# Nanobody changes against an actinomycete histidine kinase

A lone phenylalanine, near the end of a helix, was the only aromatic residue in the site on this actinomycete histidine kinase. The site also took in the rest of that helical face, neighbouring strands and a loop. Nothing here was measured: the structures were predicted, and every binding outcome was inferred from them.

Target sequence: MTVSARSALPEVDGALSADLVTVVGNLVDNAFDAVGAGASPAWVEVEVTAEGGDVLVTVRDSGPGIEPALAREVFAQGYTTKAEHHGLGLALIHLVCTRRGGAVSVDGSTFTARLPRSTAPAVAR

Starting nanobody: QVQLQESGGGLVQAGGSLRLSCAASGSSFRIYVAGWYRQAPGKQREFVAISIVELELYAGSVKGRFTISRDNAKNTVYLQMNSLEPEDTAVYYCNVYIRGGTYWGQGTQVTVSA

Backbone model:
Amino acid sequence: MTVSARSALPEVDGALSADLVTVVGNLVDNAFDAVGAGASPAWVEVEVTAEGGDVLVTVRDSGPGIEPALAREVFAQGYTTKAEHHGLGLALIHLVCTRRGGAVSVDGSTFTARLPRSTAPAVAR
Amino acid sequence: QVQLQESGGGLVQAGGSLRLSCAASGSSFRIYVAGWYRQAPGKQREFVAISIVELELYAGSVKGRFTISRDNAKNTVYLQMNSLEPEDTAVYYCNVYIRGGTYWGQGTQVTVSA
């Protein structure tokens, strides 16, 4: 598995750090599941960057990806049309991201999560 | 059933070193994301370090003194703590993601005497 980082995160509080553990862990699991169903050789790439007040997590994999018609549905809580969709951690990622005022999306085999950084309990300006 | 075992805490003089361990059992899946946190009496739990695949991030107060690492063969996360100061006295907790969930250790006491 290959990892790259484009920028340093200047500050991470405990709540954001725990949210990153949850989000990155679930996205990596989803990617490993997808590559197990896809072509060989398998790969997963993780990128964590900072853009303004947000942390961006991007996870790509060599698997088949998500059909455009399903791109919004895979994050729906309680969504299922069949027993085999990739919903194990995706609804949780969506909840964590939206609870912070962020978002998660997918384009093909690339998942992007945006997590706003919190100024509490950090000192306000 | 995933279980975490934290160890390596104790009493140490200022300037000393400790290595904390957080070993996961009950799963064959690797740890790709893990963190260390600490809580001193009367304070809120604070971030110490996080390992995200190959990335490592540290709280400013411990940067250069503490190192987070992982041993995938043992499914274990470490925190090497050097140049310890009395202000590092706290209960230290690991937090790991393992397939199926996020897990917290029960905590290990670190006490740094002057």
């Amino acid at each position: 598995m290959t990892v790259s980082a484009r920028s340093a995160l200047p500050e991470v509080d405990g709540a954001l750090s725990a949210d990153l553990v949850t989000v990155v862990g679930n996205l990596v699991d989803n990617a490993f599941d997808a590559v197990g169903a896809g072509a060989s050789p398998a790969w997963v790439e993780v990128e964590v960057t900072a853009e303004g007040g947000d942390v961006l997590v991007t996870v790509r994999d060599s698997g088949p990806g998500i059909e455009p018609a399903l791109a919004r549905e895979v994050f729906a809580q309680g969504y299922t049309t069949k027993a085999e969709h990739h919903g194990l951690g995706l609804a949780l990622i969506h909840l964590v991201c939206t609870r912070r005022g962020g978002a998660v999306s997918v384009d093909g085999s690339t998942f992007t999560a945006r997590l706003p950084r919190s100024t509490a309990p950090a000192v306000a300006r | 059933q995933v279980q975490l075992q934290e160890s390596g805490g104790g009493l140490v003089q200022a300037g000393g070193s400790l290595r904390l361990s957080c070993a996961a059992s009950g799963s064959s899946f690797r740890i790709y994301v893990a963190g260390w946190y600490r809580q001193a009496p009367g304070k809120q739990r604070e971030f110490v370090a996080i390992s995200i695949v190959e990335l490592e991030l540290y709280a400013g107060s411990v940067k250069g003194r503490f190192t987070i690492s992982r041993d995938n063969a043992k499914n274990t996360v470490y925190l090497q703590m050097n140049s310890l100061e009395p202000e590092d006295t706290a209960v230290y907790y690991c937090n790991v993601y393992i397939r199926g969930g996020t897990y917290w250790g029960q905590g290990t006491q670190v006490t740094v005497s002057a």

Numbering runs sequentially along each chain, not by an antibody scheme. Changes were always to the binder, and each mutant was compared with the reference, the best design up to that point.

1. V33R, L57G and R99S replaced binder residues that lay against target Val21 and Val24 (Val33, CDR1), Leu9 (Leu57, CDR2), and Asp29 and Asp33 (Arg99, CDR3). The predicted binding call was a large loss. No reliable pose emerged. Crowding arginine onto a nonpolar patch, stripping a side chain and removing the salt bridge to Asp33 could each have contributed.

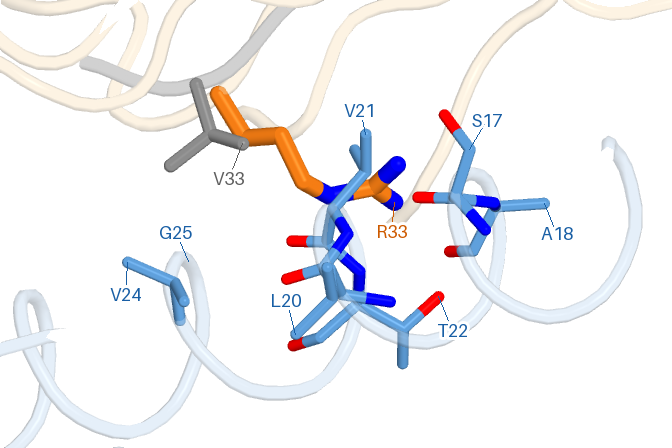
V33R overlaid on the reference pose near target Val21 and Val24, with the old side chain gray, the new one orange and target residues blue. Only one of the repeated predictions is pictured each time, with dashes for its possible hydrogen bonds; a bond that most other predictions lack is treated as absent in the text.

2. I50V and L55V shortened CDR2 residues that touched target Ser17 and Val21, and Ala5 and Val48, respectively. Seemingly, the mutant's modelled affinity was lower than the reference's. Val50 only grazed Val21, while Val55 met target Ala5, Arg6 and Ser7 but not Val48, so reduced hydrophobic packing was a plausible cause.

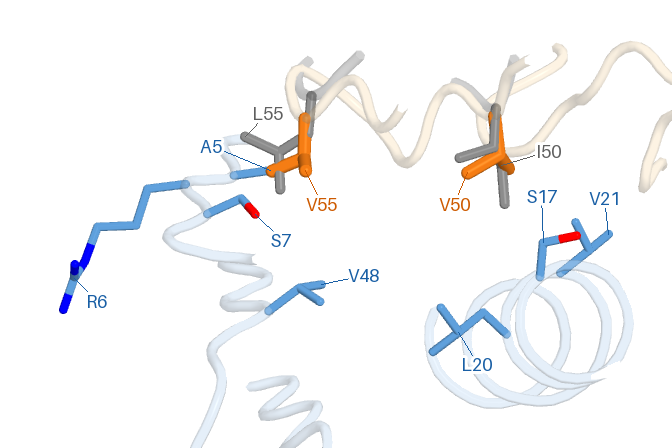
L55V and I50V with target Ala5, Ser17, Val21 and Val48.

3. L57D put an acid where leucine had touched target Leu9, and T102V replaced a CDR3 threonine that brushed target Val21 and Thr22. This mutant vs. the reference: predicted stronger, so both changes were kept. Asp57 stayed against Leu9, and Val102 settled onto Thr22. Trading a hydroxyl for a methyl may have improved packing, or a polar residue at 57 may have suited the target loop.

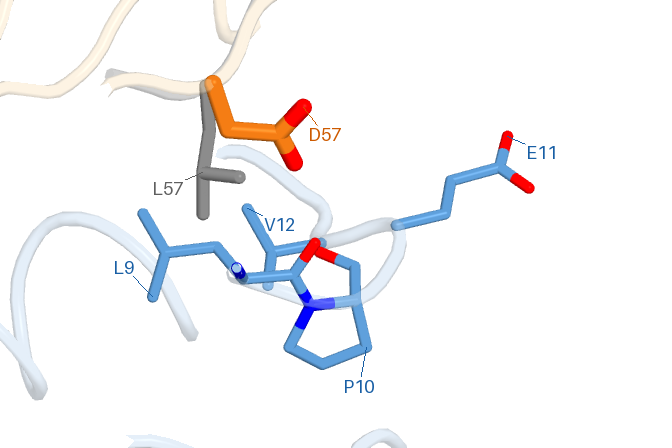
L57D beside target Leu9, Pro10, Glu11 and Val12.

4. R30S changed a CDR1 residue with no lasting target contact, and L55V shortened the leucine lying on target Ala5, Arg6, Ser7 and Val48. The short version: likely better binding, by prediction, and a new reference. Val55 lost Val48 and binder Ile52 left target Val24, while binder Ile50 regained a contact with target Val21. These contacts did not explain the gain.

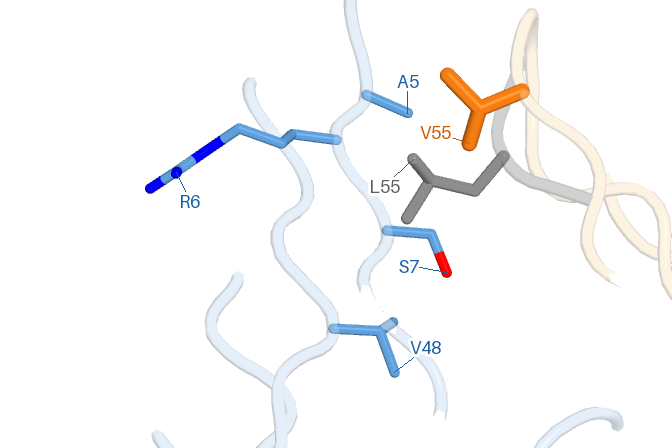
L55V with target Ala5, Arg6, Ser7 and Val48.

5. V55M lengthened the residue beside target Ala5 to Ser7, and R99Y replaced the arginine salt-bridged to target Asp29 and Asp33. Binding was expected to be weaker than the reference's. Met55 reached target Val48, and Tyr99 touched both aspartates, hydrogen bonding to Asp33. Losing a positive charge at this acidic patch probably outweighed the added packing.

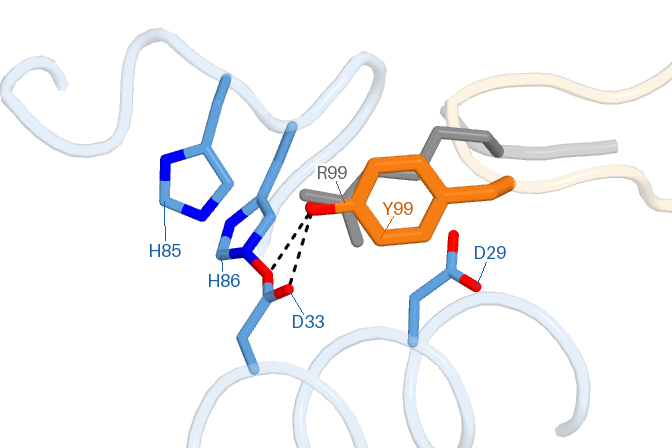
R99Y with target Asp29, Asp33, His85 and His86.

6. F29S altered a CDR1 residue without a steady partner, V55L restored leucine beside target Ala5 to Ser7, and D57K reversed the charge of a residue that touched target Leu9 and hydrogen bonded to Ser7. The computed binding call was a gain, and this mutant became the reference. Leu55 added target Leu9 and Val48. Lys57 stretched along target Leu9, Pro10 and Glu11, hydrogen bonding to the Leu9 backbone and forming a salt bridge with Glu11. Charge pairing and fuller packing both seemed likely contributors.

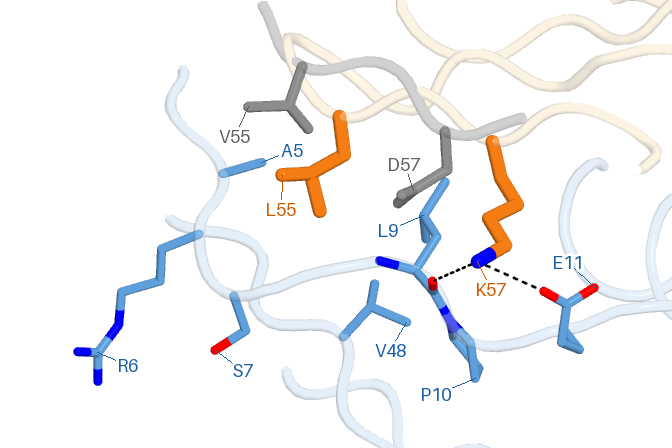
V55L and D57K with target Ala5, Leu9, Glu11 and Val48.

7. Y97L replaced the CDR3 tyrosine that covered target Gly25 and hydrogen bonded to Asn26 and Asp29, while V102I enlarged the residue on target Thr22. Predicted affinity appeared far lower than the reference's. The mutant could not be placed with confidence. A flat ring may fit over a helical glycine better than a branched side chain, though Ile102 could also have crowded the helix.

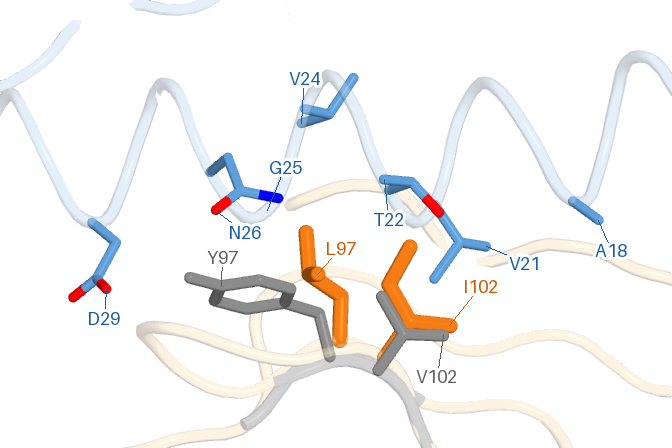
Y97L and V102I overlaid on the reference pose near target Thr22, Gly25, Asn26 and Asp29.

8. Y32G removed the CDR1 ring touching target Val3 and Phe32, G35A added a methyl close to target Val21, and I50N made the residue on target Ser17 and Val21 polar. Against the reference, the prediction was much weaker binding. The pose was too uncertain to read. Lost nonpolar surface or crowding at binder position 35 might have been responsible.

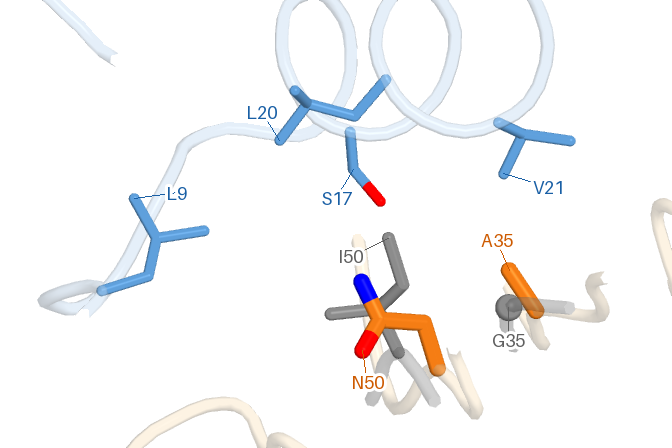
I50N and G35A with target Leu9, Ser17, Leu20 and Val21.

9. V33R, I50L and R99G altered the binder's contacts with target Val21 and Val24, Ser17 and Val21, and Asp29 and Asp33, respectively. In short, the model pointed to far worse binding. There was no dependable pose. As in mutant 1, arginine arrived at 33 and left 99, which cast suspicion on those changes without separating them.

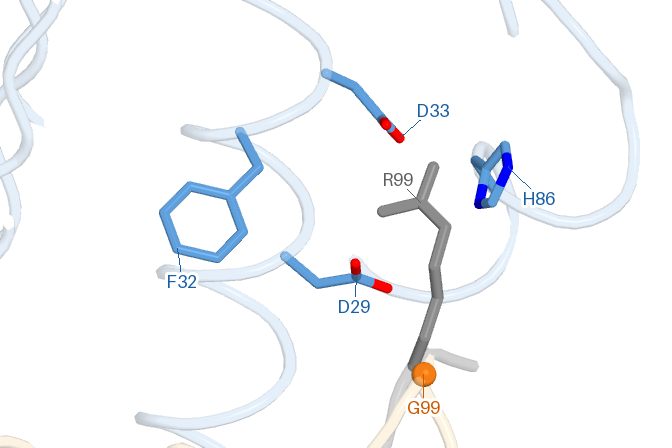
R99G overlaid on the reference pose near target Asp29, Phe32, Asp33 and His86.

10. K57L replaced the lysine paired with target Glu11, and V102T the valine on target Thr22, returning both positions to their starting residues. Expected binding was much weaker than the reference's. Leu57 kept only target Leu9, with no salt bridge or backbone hydrogen bond, and Thr102 scarcely reached the helix. At least one of Lys57 and Val102 evidently mattered.

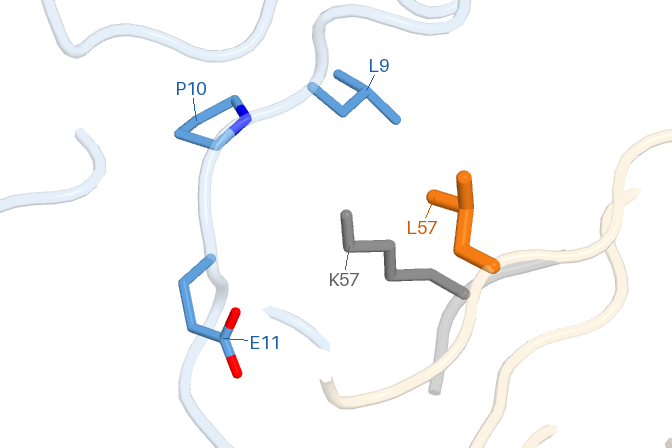
K57L beside target Leu9, Pro10 and Glu11.

11. I52L changed a CDR2 contact with target Leu9 and Val24, K57I replaced the partner of target Glu11, and Y97Q removed the ring over target Gly25, Asn26 and Asp29. The modelled binding call was a large loss. Leu52 shifted to target Leu20, Val21 and Val24, and Ile57 touched target Leu9 and Val12. Gln97 still hydrogen bonded to Asp29 but rested only on Gly25. The new nonpolar contacts apparently could not replace the ring and the charge.

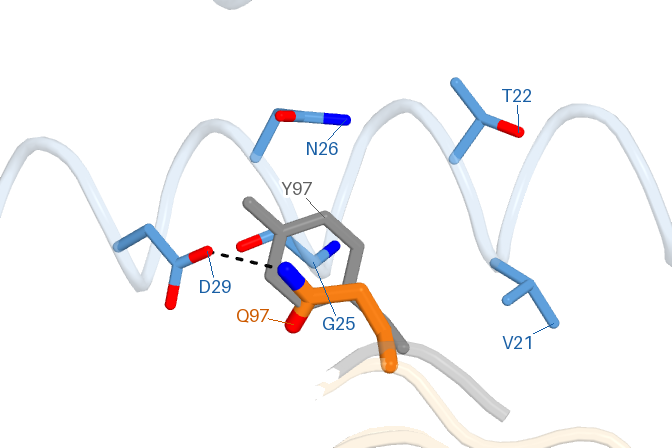
Y97Q with target Gly25, Asn26 and Asp29.

12. I50N replaced the isoleucine on target Ser17 and Val21, L55V trimmed the leucine reaching target Leu9 and Val48, and G100R changed a CDR3 glycine whose backbone hydrogen bonded to target Asp29. Seemingly, computed affinity fell far below the reference's. Asn50 hydrogen bonded to Ser17, and Arg100 formed salt bridges with target Asp29 and Asp33 and a hydrogen bond to His86. These polar additions probably failed to repay the packing lost at binder positions 50 and 55.

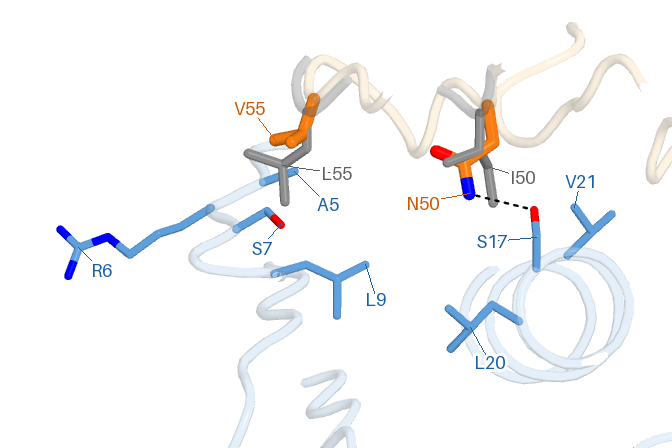
L55V and I50N with target Ala5, Leu9, Ser17 and Val21.

13. L55G deleted the side chain spanning target Ala5 to Ser7, Leu9 and Val48, and K57L removed the charge facing target Glu11. This pair vs. the reference: predicted far weaker. Gly55 just skimmed Ser7, and Leu57 held only Leu9. Binder Ile52 picked up Val48, but CDR2 had presumably lost too much of its hold on the strand and loop.

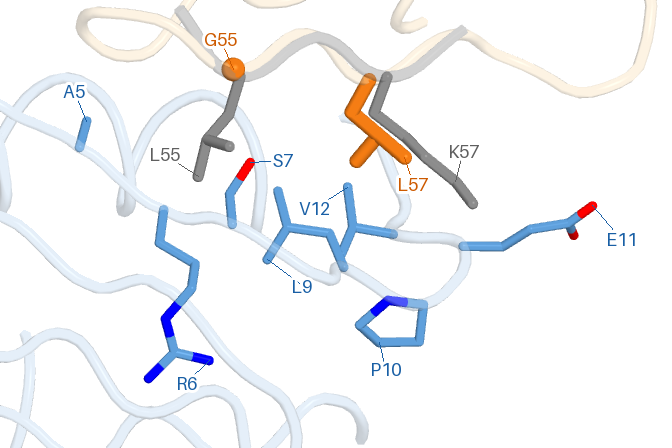
K57L and L55G with target Ala5, Ser7, Leu9 and Glu11.

14. Y32R replaced the ring on target Val3 and Phe32, L55R the leucine reaching target Val48, and K57L the lysine on target Glu11. The short version of the prediction: likely much worse binding. Binder Arg32 kept Phe32 and formed a salt bridge with target Asp29, but Arg55 touched only target Ser7 and Leu57 only target Leu9. CDR2 now offered a charge to a nonpolar patch and a hydrocarbon to an acidic loop, a probable mismatch.

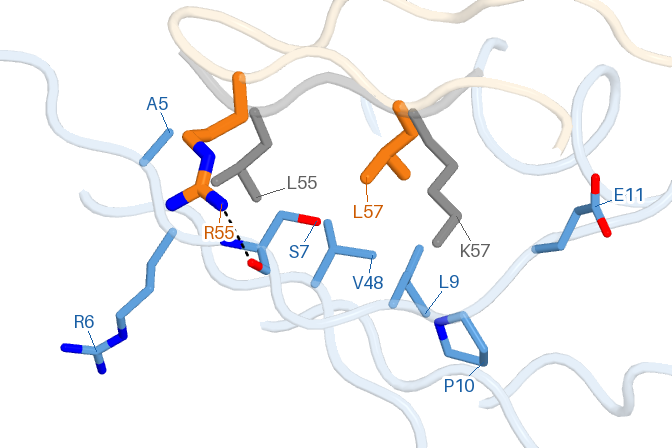
L55R and K57L with target Ser7, Leu9, Glu11 and Val48.

15. V96E put an acid at a CDR3 position that hardly met target Val21, and Y97F removed the hydroxyl from the tyrosine hydrogen bonded to target Asn26 and Asp29. Binding was expected to be on par with that of the reference, which was retained. Glu96 remained marginal, and Phe97 still covered target Gly25, Asn26 and Asp29 without the hydrogen bonds. Unless the changes offset each other, the ring mattered more than its hydroxyl.

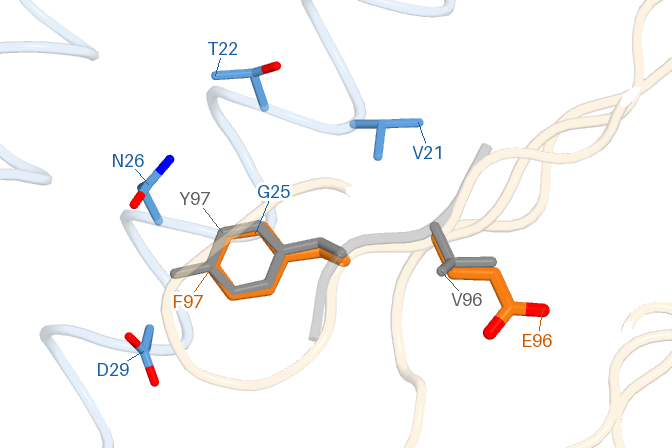
Y97F and V96E with target Val21, Gly25, Asn26 and Asp29.

16. I52V shortened the residue on target Leu9 and Val24, L55K put a charge on the one reaching target Val48, and Y97F again removed the hydroxyl near target Asn26 and Asp29. The predicted binding call was a large loss. No trustworthy pose was found. Since Phe97 had been tolerated in mutant 15, the CDR2 changes were the likelier cause.

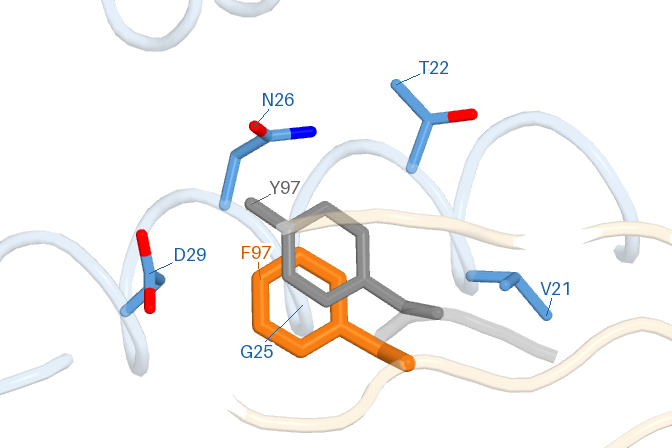
Y97F with target Gly25, Asn26 and Asp29.

The best design overall was mutant 6, which differed from the start by F29S, R30S, L57K and T102V. It was predicted to bind far better than the starting nanobody, with a confidently modelled interface.

Final nanobody: QVQLQESGGGLVQAGGSLRLSCAASGSSSSIYVAGWYRQAPGKQREFVAISIVELEKYAGSVKGRFTISRDNAKNTVYLQMNSLEPEDTAVYYCNVYIRGGVYWGQGTQVTVSA

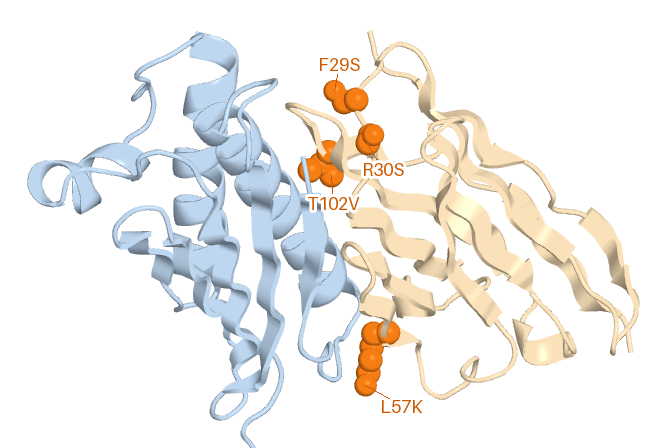
The final complex, with the target pale blue, the binder pale orange and side chains that differ from the start as orange spheres.

Every mutant combined changes, so preferences at single positions remained inferences. Overall, the predictions favored a nonpolar centre flanked by positive charges: binder Lys57 facing target Glu11, and binder Arg99 facing target Asp29 and Asp33. Between them, they favored aliphatic side chains at binder positions 33, 50, 52 and 102, against target Val21, Thr22 and Val24, and an aromatic ring at 97 over target Gly25. Leucine at binder position 55 packed most widely, although valine appeared in one improved mutant. Binder Tyr32 covered target Val3 and Phe32, while framework Tyr37 and Phe47, never varied, held the region around target Ser17.

The predictions disfavored mutants that put a positive charge at binder position 33 or 55, introduced glycine at 32 or 55, made 50 smaller or polar, or gave up Lys57, Arg99 or the ring at 97. New salt bridges elsewhere did not rescue predicted binding when nonpolar packing was lost.